# Fitting a nanobody to a DUF3572 protein

Our target is a DUF3572 domain-containing protein from Alphaproteobacteria: MPNRRTPNTEESEIIALKALGFLAADPDRLERFLALTGMTPQAIRPLAADPMFLGGVLDHLLSDQTLLLVFAETAGLTPGGIEAARASLPGAANDF

Our starting binder is a nanobody: QVQLQESGGGLVQAGSSLRLACAATGSVDKIDQMGWYRQAPGKQRGMVAIILRSGKTFYADSVKGRFTISRDNAKNTVYLQMNSLKPEDTATYYCHAERYIRSDGVYSTIDYWGQGTQVTVSS

Folding the sequences together gives this model.
Amino acid sequence: MPNRRTPNTEESEIIALKALGFLAADPDRLERFLALTGMTPQAIRPLAADPMFLGGVLDHLLSDQTLLLVFAETAGLTPGGIEAARASLPGAANDF
Amino acid sequence: QVQLQESGGGLVQAGSSLRLACAATGSVDKIDQMGWYRQAPGKQRGMVAIILRSGKTFYADSVKGRFTISRDNAKNTVYLQMNSLKPEDTATYYCHAERYIRSDGVYSTIDYWGQGTQVTVSS
Repeated sequence: MPNRRTPNTEESEIIALKALGFLAADPDRLERFLALTGMTPQAIRPLAADPMFLGGVLDHLLSDQTLLLVFAETAGLTPGGIEAARASLPGAANDF
Repeated sequence: QVQLQESGGGLVQAGSSLRLACAATGSVDKIDQMGWYRQAPGKQRGMVAIILRSGKTFYADSVKGRFTISRDNAKNTVYLQMNSLKPEDTATYYCHAERYIRSDGVYSTIDYWGQGTQVTVSS
């Protein structure tokens, strides 16, 4: 197994909240996220404190290279840092 | 803690190929991201290609379809295969590695850079 370094959960939740804000700032990006996750816009605010939901936000970005690179640049992060943040939140793909 | 050594640069004609290599030594098990950046005179250093710990790869739009980043974990070496080279690809190419650390509740990075290798593409 690769030696893994991840941010603590609080730092990872902050990164995921920035990602959510990034999506919400563009109606087309937000609409696509809601469509792919099967959510209504009204469901977002109550889930913003849920680490499982926040992991899903990062999964959305990590599945779309162009979106991920734009977010990373805007937030002053790197794709590797975003992947590390995702790994520390519940529901990561390697939970299988 | 990590040292990076590039090789494979040179002077080639447009349309040619080159393969850059970056050998990493030291605390290589802690690296979370590696990649190649380039800087032409008078321009800012820009991302060319990166590879994550998971193996996911990302490319600048200007090199997609022409360049391929890959990794040999047994040799701790990252490669950049550069095909269909153009004069616009002329630059110093730097190997880069990042390690993510937690420091007093702050998410931060330690960055490592190679010395750079020159790639010059003539018409």

Every structure and binding effect here is predicted by computation, and none is measured. Numbering runs sequentially along each chain, without an antibody scheme.

The target site includes helical residues L62, Q65, L68 and L69, a loop that enters a helix at T78, P79 and G80, the nearby E83, and an N-terminal stretch around E11. Each candidate is made from the best design so far, called the parent, and mutations always belong to the binder.

## CDR1 and CDR2 around target P79

Problem. Should D32W with R53L bind worse than the parent?

Solution. Yes, far worse in the prediction. Binder D32 in CDR1 has no steady contact, and R53 in CDR2 only grazes target P2 and E83. With both charges replaced by hydrophobic groups, the candidate cannot be placed reliably, which those sparse contacts do not explain.

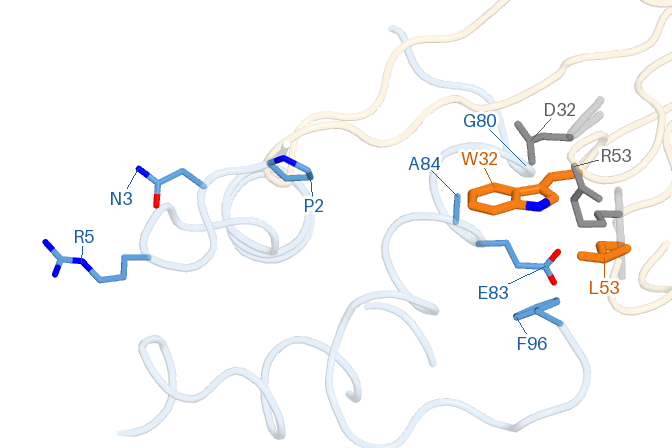
D32W and R53L near target P2, G80 and E83, with old side chains gray, new ones orange and target residues blue. Each close-up shows one of several predicted models, with close polar atoms joined by dashes; the text counts only contacts that most of the models share.

Problem. If we introduce S54Y and I101Y, does predicted binding go down?

Solution. Yes, it drops steeply, and no clear pose emerges. Binder S54 hydrogen-bonds to target E83, while I101 in CDR3 has no regular partner. Tyrosine may carry its hydroxyl too far out to replace serine's.

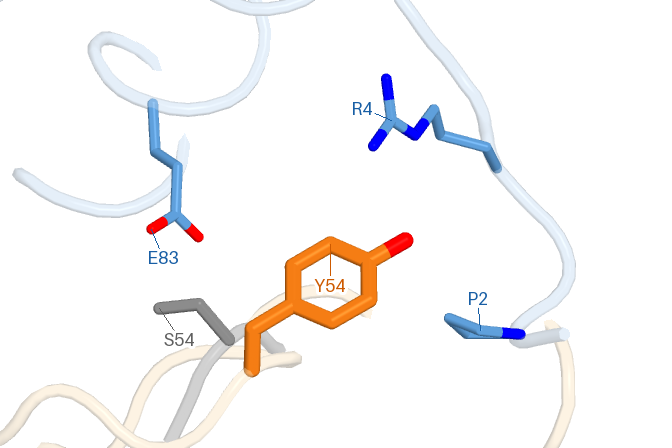
S54Y overlaid on the parent's pose, near target P2, R4 and E83.

Problem. Would L52M with R99G bind any differently?

Solution. Yes, much more weakly as modelled, with an uncertain pose. Binder L52 rests against target P79 and E83, whereas R99 makes no lasting contact. Methionine may fit less snugly than branched leucine, or glycine may loosen CDR3.

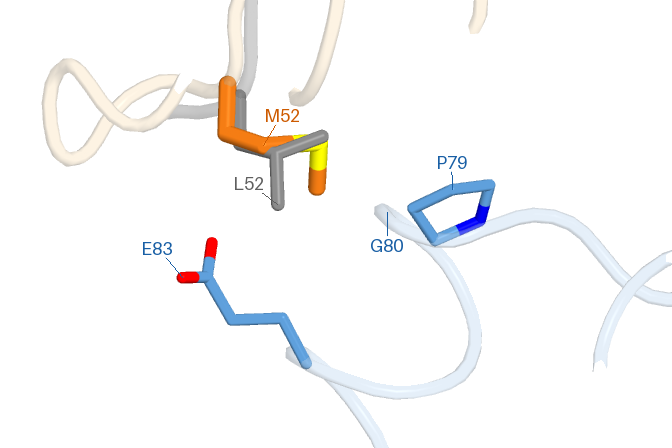
L52M overlaid on the parent's pose, near target P79, G80 and E83.

Problem. Does computed binding rise after F58W and I101V?

Solution. No, it falls sharply. Binder F58 in CDR2 lies against target Q65, L68, L69 and P79, and I101 has no steady contact. Tryptophan may be too bulky for that patch, though we have no trustworthy pose to check.

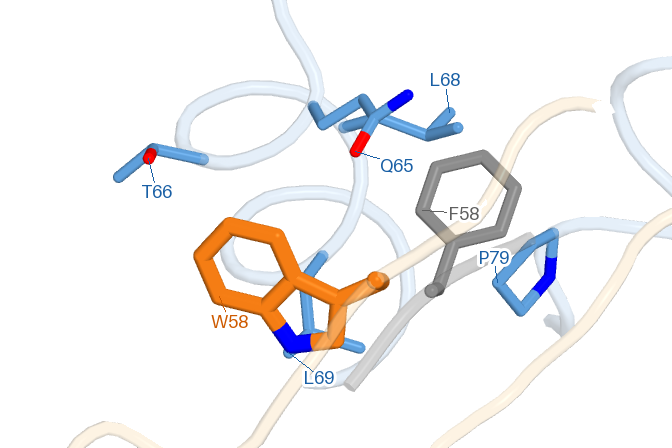
F58W beside target Q65, L68, L69 and P79.

Problem. Before we order Q33L with I101V, does the pair hurt binding?

Solution. Yes, predicted binding suffers badly, and the placement becomes doubtful. Binder Q33 in CDR1 touches target G80 and hydrogen-bonds to its backbone. Leucine's side chain cannot make that bond, a plausible cause, although I101V is never tested alone.

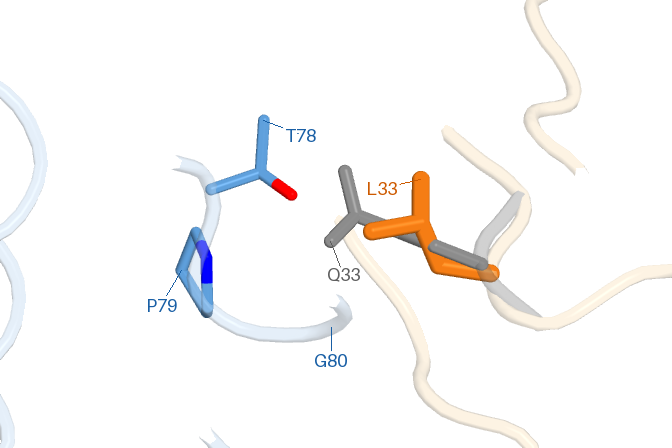
Q33L overlaid on the parent's pose, near target T78, P79 and G80.

Problem. True or false: Q33M with L52I would cost some binding.

Solution. True, the computed loss is large, with no dependable pose. Methionine lacks the amide that bonds to target G80, and isoleucine moves the branch point of the side chain facing target P79 and E83. Either could matter.

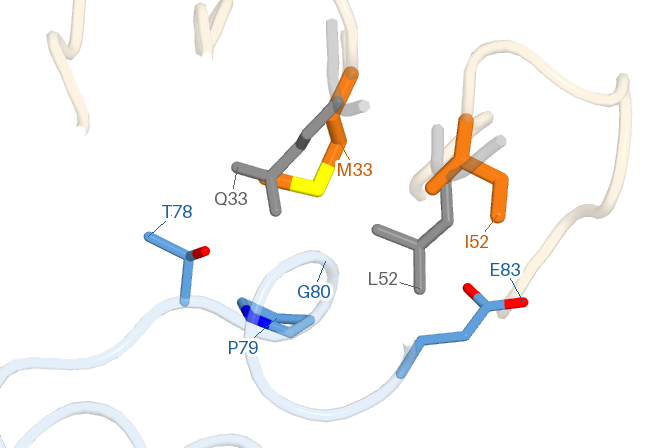
Q33M and L52I beside target T78, P79, G80 and E83.

Problem. Should S54Y with S108N bind worse than the parent?

Solution. Yes, it is expected to bind far worse, and its pose is unresolved. Binder S108 in CDR3 has no stable contact. Since S54Y has now fared badly with different partners, suspicion falls on losing serine's bond to target E83.

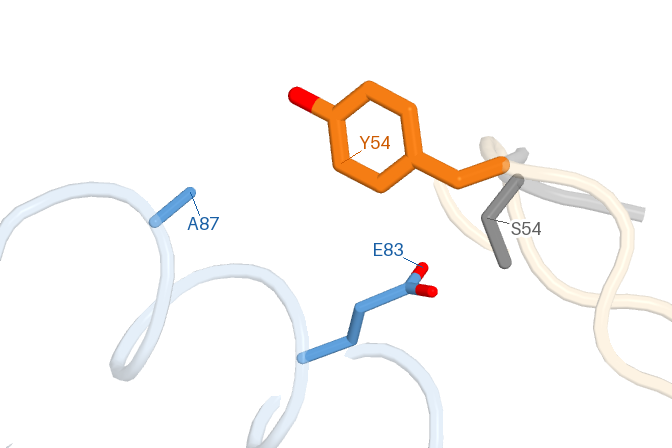
S54Y beside target E83 and A87.

## The target's L62 to L69 patch and its surroundings

Problem. If we introduce R53G and F58M, does predicted binding go down?

Solution. Yes, it drops, with no settled pose. Methionine is hydrophobic but offers no flat ring to target L68, L69 and P79. Glycine removes an arginine that only skims the target, and may make CDR2 floppier.

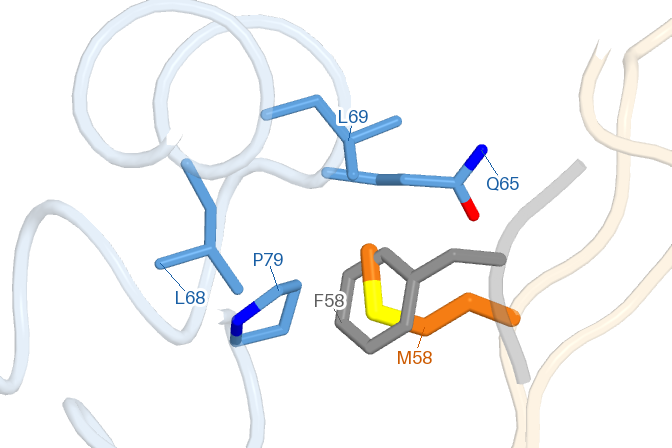
F58M beside target Q65, L68, L69 and P79.

Problem. Would D32E with F58N bind any differently?

Solution. Yes, far more weakly by prediction, and without a reliable placement. D32E keeps the charge at a position lacking steady contact. F58N seems the likelier cause, since it offers a small polar amide to a largely hydrophobic patch.

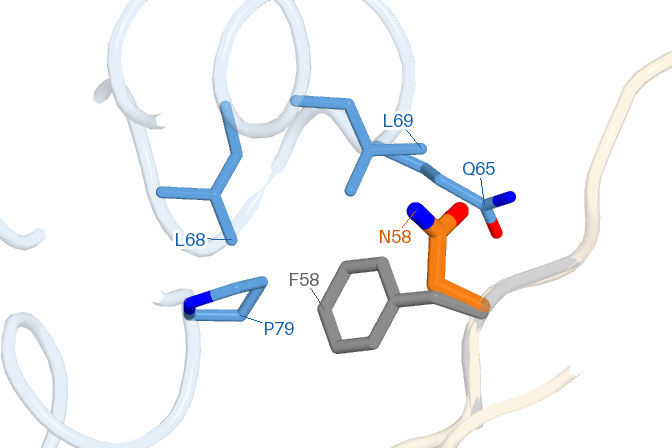
F58N overlaid on the parent's pose, near target Q65, L68, L69 and P79.

Problem. Does computed binding rise after D32N and F58Y?

Solution. Yes, it rises, and this candidate replaces the starting design as parent. Binder Y58 keeps a ring against target Q65 and L68 and adds a hydrogen bond to the backbone of target L62. The neutral N32 now meets target G80.

The pose also shifts, and binder Y100 loses its hydrogen bonds to target T78 and G81 and its packing against G80. The new contacts apparently outweigh those losses, but we cannot credit either mutation alone.

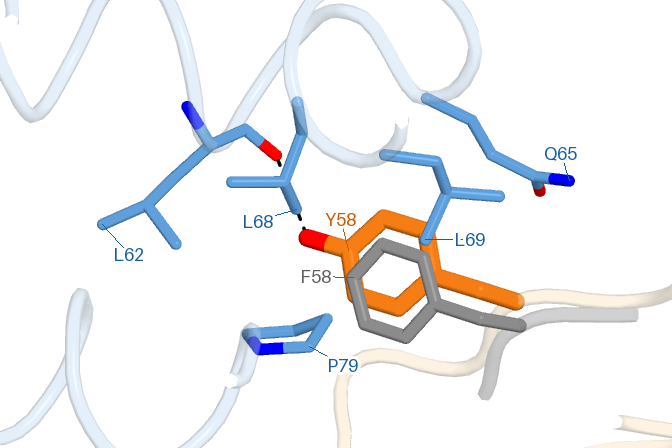
F58Y beside target L62, Q65, L68, L69 and P79.

## CDR2 and CDR3 across the site

Problem. Before we order K56R with Y100I, does the pair hurt binding?

Solution. No, it is predicted to help, and both mutations join the parent. In CDR2, K56 only brushes target L62 and E83, whereas R56 forms a salt bridge with E83, perhaps through arginine's longer reach. In CDR3, the now idle Y100 becomes a smaller isoleucine that grazes target A84. Binder N32 also gains a hydrogen bond to the backbone of target G80.

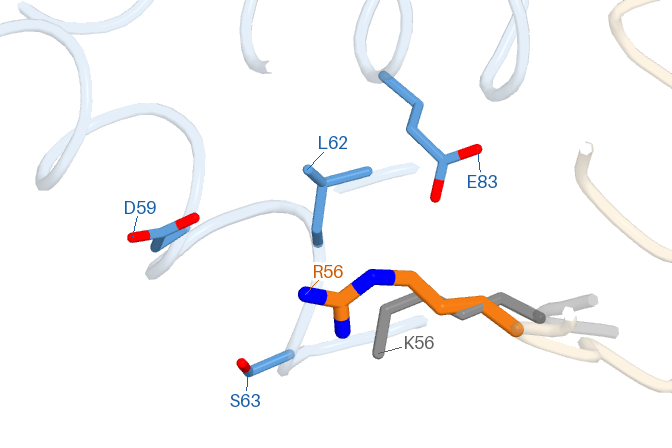
K56R beside target D59, L62, S63 and E83.

Problem. True or false: Y59G with V106L would cost some binding.

Solution. False, modelled binding improves, and we carry both forward. Binder position 59 bonds to target Q65 through its backbone, so glycine preserves the link. In CDR3, V106's backbone bond to target E11 gives way to a light touch from L106, while neighbouring Y107 gains a hydrogen bond to target T78. The benefit may come from the loop resettling.

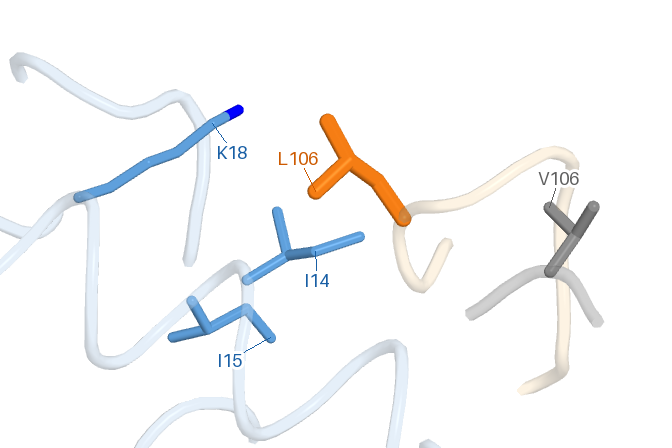
V106L near target I14, I15 and K18, with the old binder overlaid on the new pose.

Problem. Should R56N with G105L bind worse than the parent?

Solution. Yes, far worse in the prediction. In this parent, binder R56 lies against target L62 and no longer shows the salt bridge. The shorter N56 loses that packing and scarcely reaches target E83. Binder position 105 skims target E11 either way, and Y107 gains contact with target I15. Losing arginine's length or charge seems the likeliest cause.

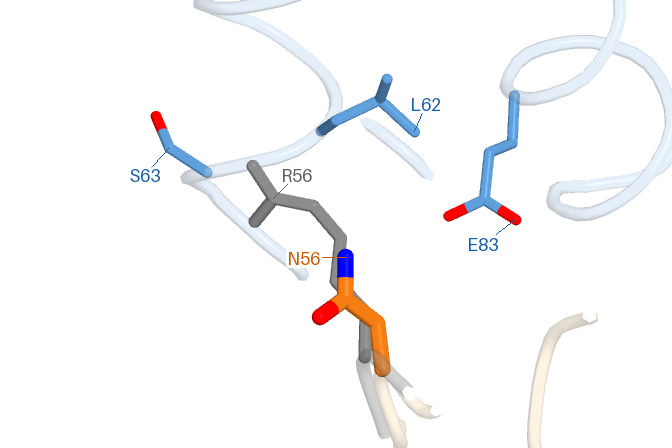
R56N beside target L62, S63 and E83.

Problem. If we introduce Q33I and Y58I, does predicted binding go down?

Solution. Yes, it plunges, leaving no credible pose. Isoleucine side chains cannot reproduce the hydrogen bonds to the target backbone at G80 and L62, and the ring against target Q65 and L68 goes too. These losses may compound.

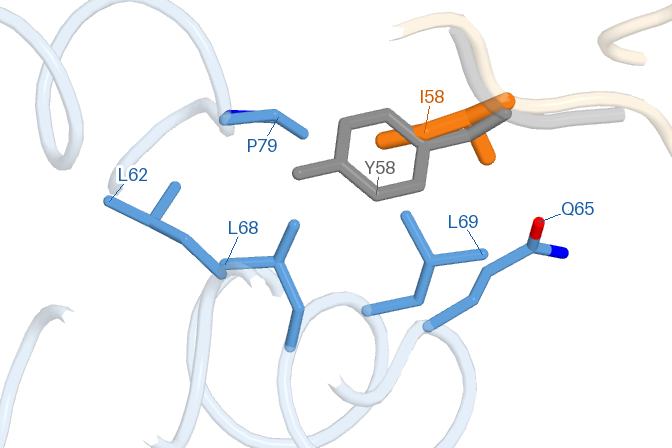
Y58I overlaid on the parent's pose, near target L62, Q65 and L68.

## Around the target's T78 to A85 segment

Problem. Would V28L with Y107F bind any differently?

Solution. No, essentially no differently as modelled. Binder position 28 in CDR1 has no steady contact either way. Y107 lies against target P7, L77 and G81 and bonds to T78. F107 loses the bond and the P7 contact but picks up target E11 and I15, while binder L106 meets target A84 and A85. New packing may offset the missing hydroxyl. We keep the parent.

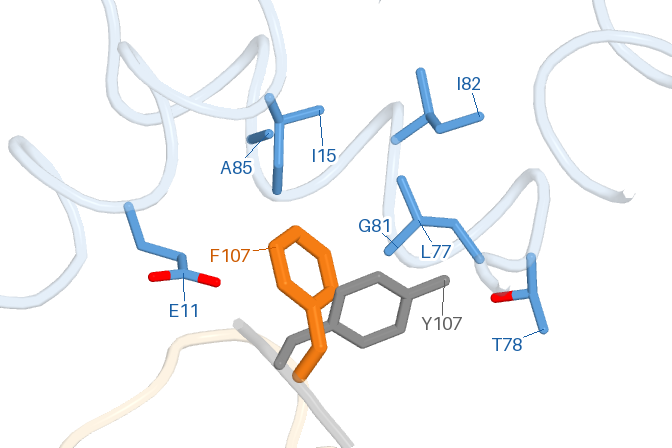
Y107F beside target E11, I15, L77, T78 and G81.

Problem. Does computed binding rise after I50V and L52S?

Solution. No, it falls a long way, and the pose is undetermined. Binder I50 and L52 in CDR2 both press against target P79. Shortening both and making one polar probably strips hydrophobic cover from the proline ring.

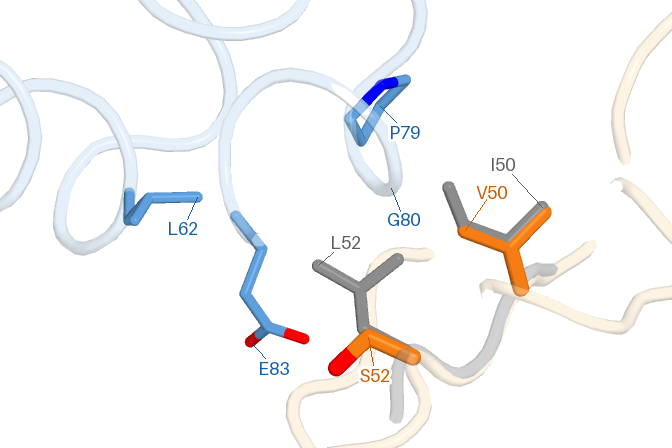
I50V and L52S overlaid on the parent's pose, near target L62, P79 and E83.

Problem. Before we order D29A with Y107F, does the pair hurt binding?

Solution. No, it is essentially neutral in the prediction, and the parent stays. Binder position 29 in CDR1 has no regular partner before or after. This time F107 settles against target I15, A84 and A85, again suggesting that packing can stand in for the bond to target T78.

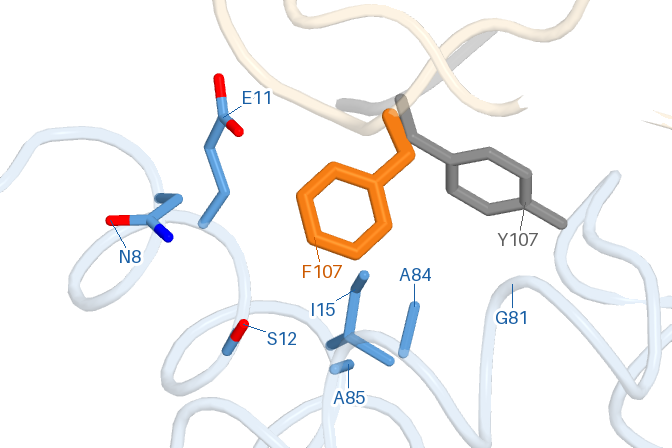
Y107F beside target I15, G81, A84 and A85.

Problem. True or false: I100V with S103A would cost some binding.

Solution. True, some predicted binding is lost. Binder I100 sits against target G81, but the shorter valine only brushes target R5 and T6. Position 103, also in CDR3, touches lightly in either form. Binder Y107 loses its packing against target L77 and its bond to T78, so these small trims may disturb the wider loop.

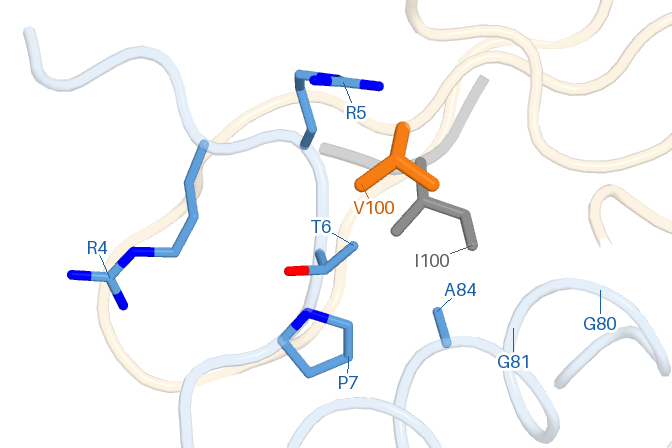
I100V beside target R5, T6, G81 and A84.

Problem. Should N32Y with L52D bind worse than the parent?

Solution. Yes, it is expected to bind far worse, with no secure placement. In this parent, binder N32 just grazes target G80 and A84, where tyrosine might crowd. L52D puts a negative charge where leucine meets target P79 and E83, plausibly losing packing and repelling the glutamate.

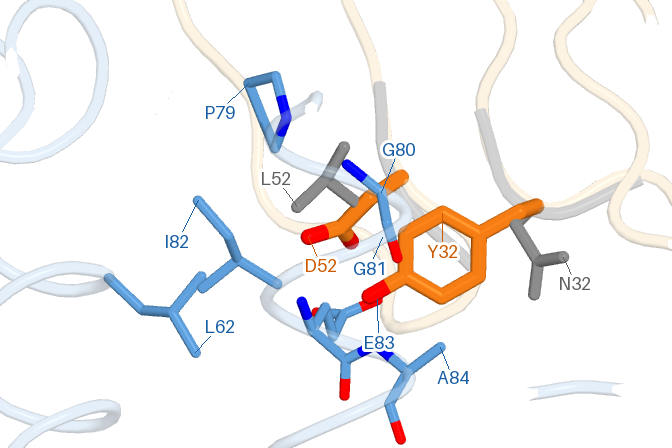
N32Y and L52D overlaid on the parent's pose, near target P79, G80, E83 and A84.

## The whole interface

The best design carries D32N, K56R, F58Y, Y59G, Y100I and V106L. It has a confidently modelled interface and is predicted to bind far better than the start.

Its sequence is: QVQLQESGGGLVQAGSSLRLACAATGSVDKINQMGWYRQAPGKQRGMVAIILRSGRTYGADSVKGRFTISRDNAKNTVYLQMNSLKPEDTATYYCHAERIIRSDGLYSTIDYWGQGTQVTVSS

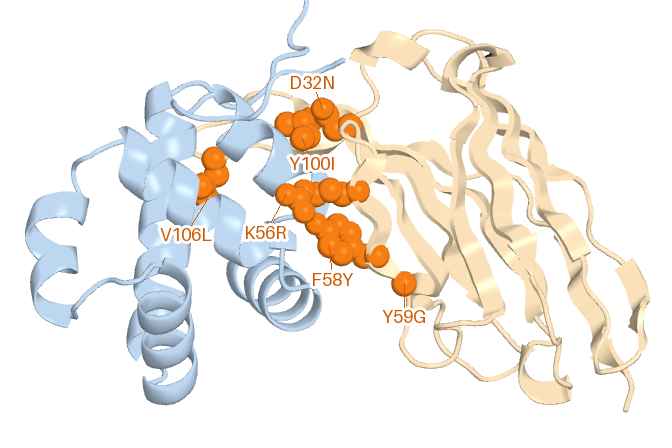
The final complex, with the target pale blue, the binder pale orange and side chains that differ from the start as orange spheres.

What, then, does this target want? Because mutations come in pairs, preferences at single positions remain inferences. The predictions favor hydrophobic binder residues I50 and L52 against target P79, surrounded by hydrogen-bonding groups: binder Q33 to the backbone of target G80, a small S54 to target E83, and E98 to target T78. They favor tyrosine at binder position 58, with its ring on target Q65 and L68 and its hydroxyl reaching the L62 backbone, and a long arginine at binder position 56.

In CDR3, they favor isoleucine at 100 against target G81 and an aromatic ring at 107, where tyrosine and phenylalanine fare alike. Binder R102 forms a salt bridge with target E11 although, like E98, it is never varied. Binder position 59 makes its bond without a side chain, and a small neutral amide appears to suit 32.

The predictions argue against hydrophobic replacements for binder Q33, reshaping L52 or making it polar, a bulky ring at 54, shorter side chains than R56 and I100, and exchanging the single ring at 58 for tryptophan or a nonaromatic residue.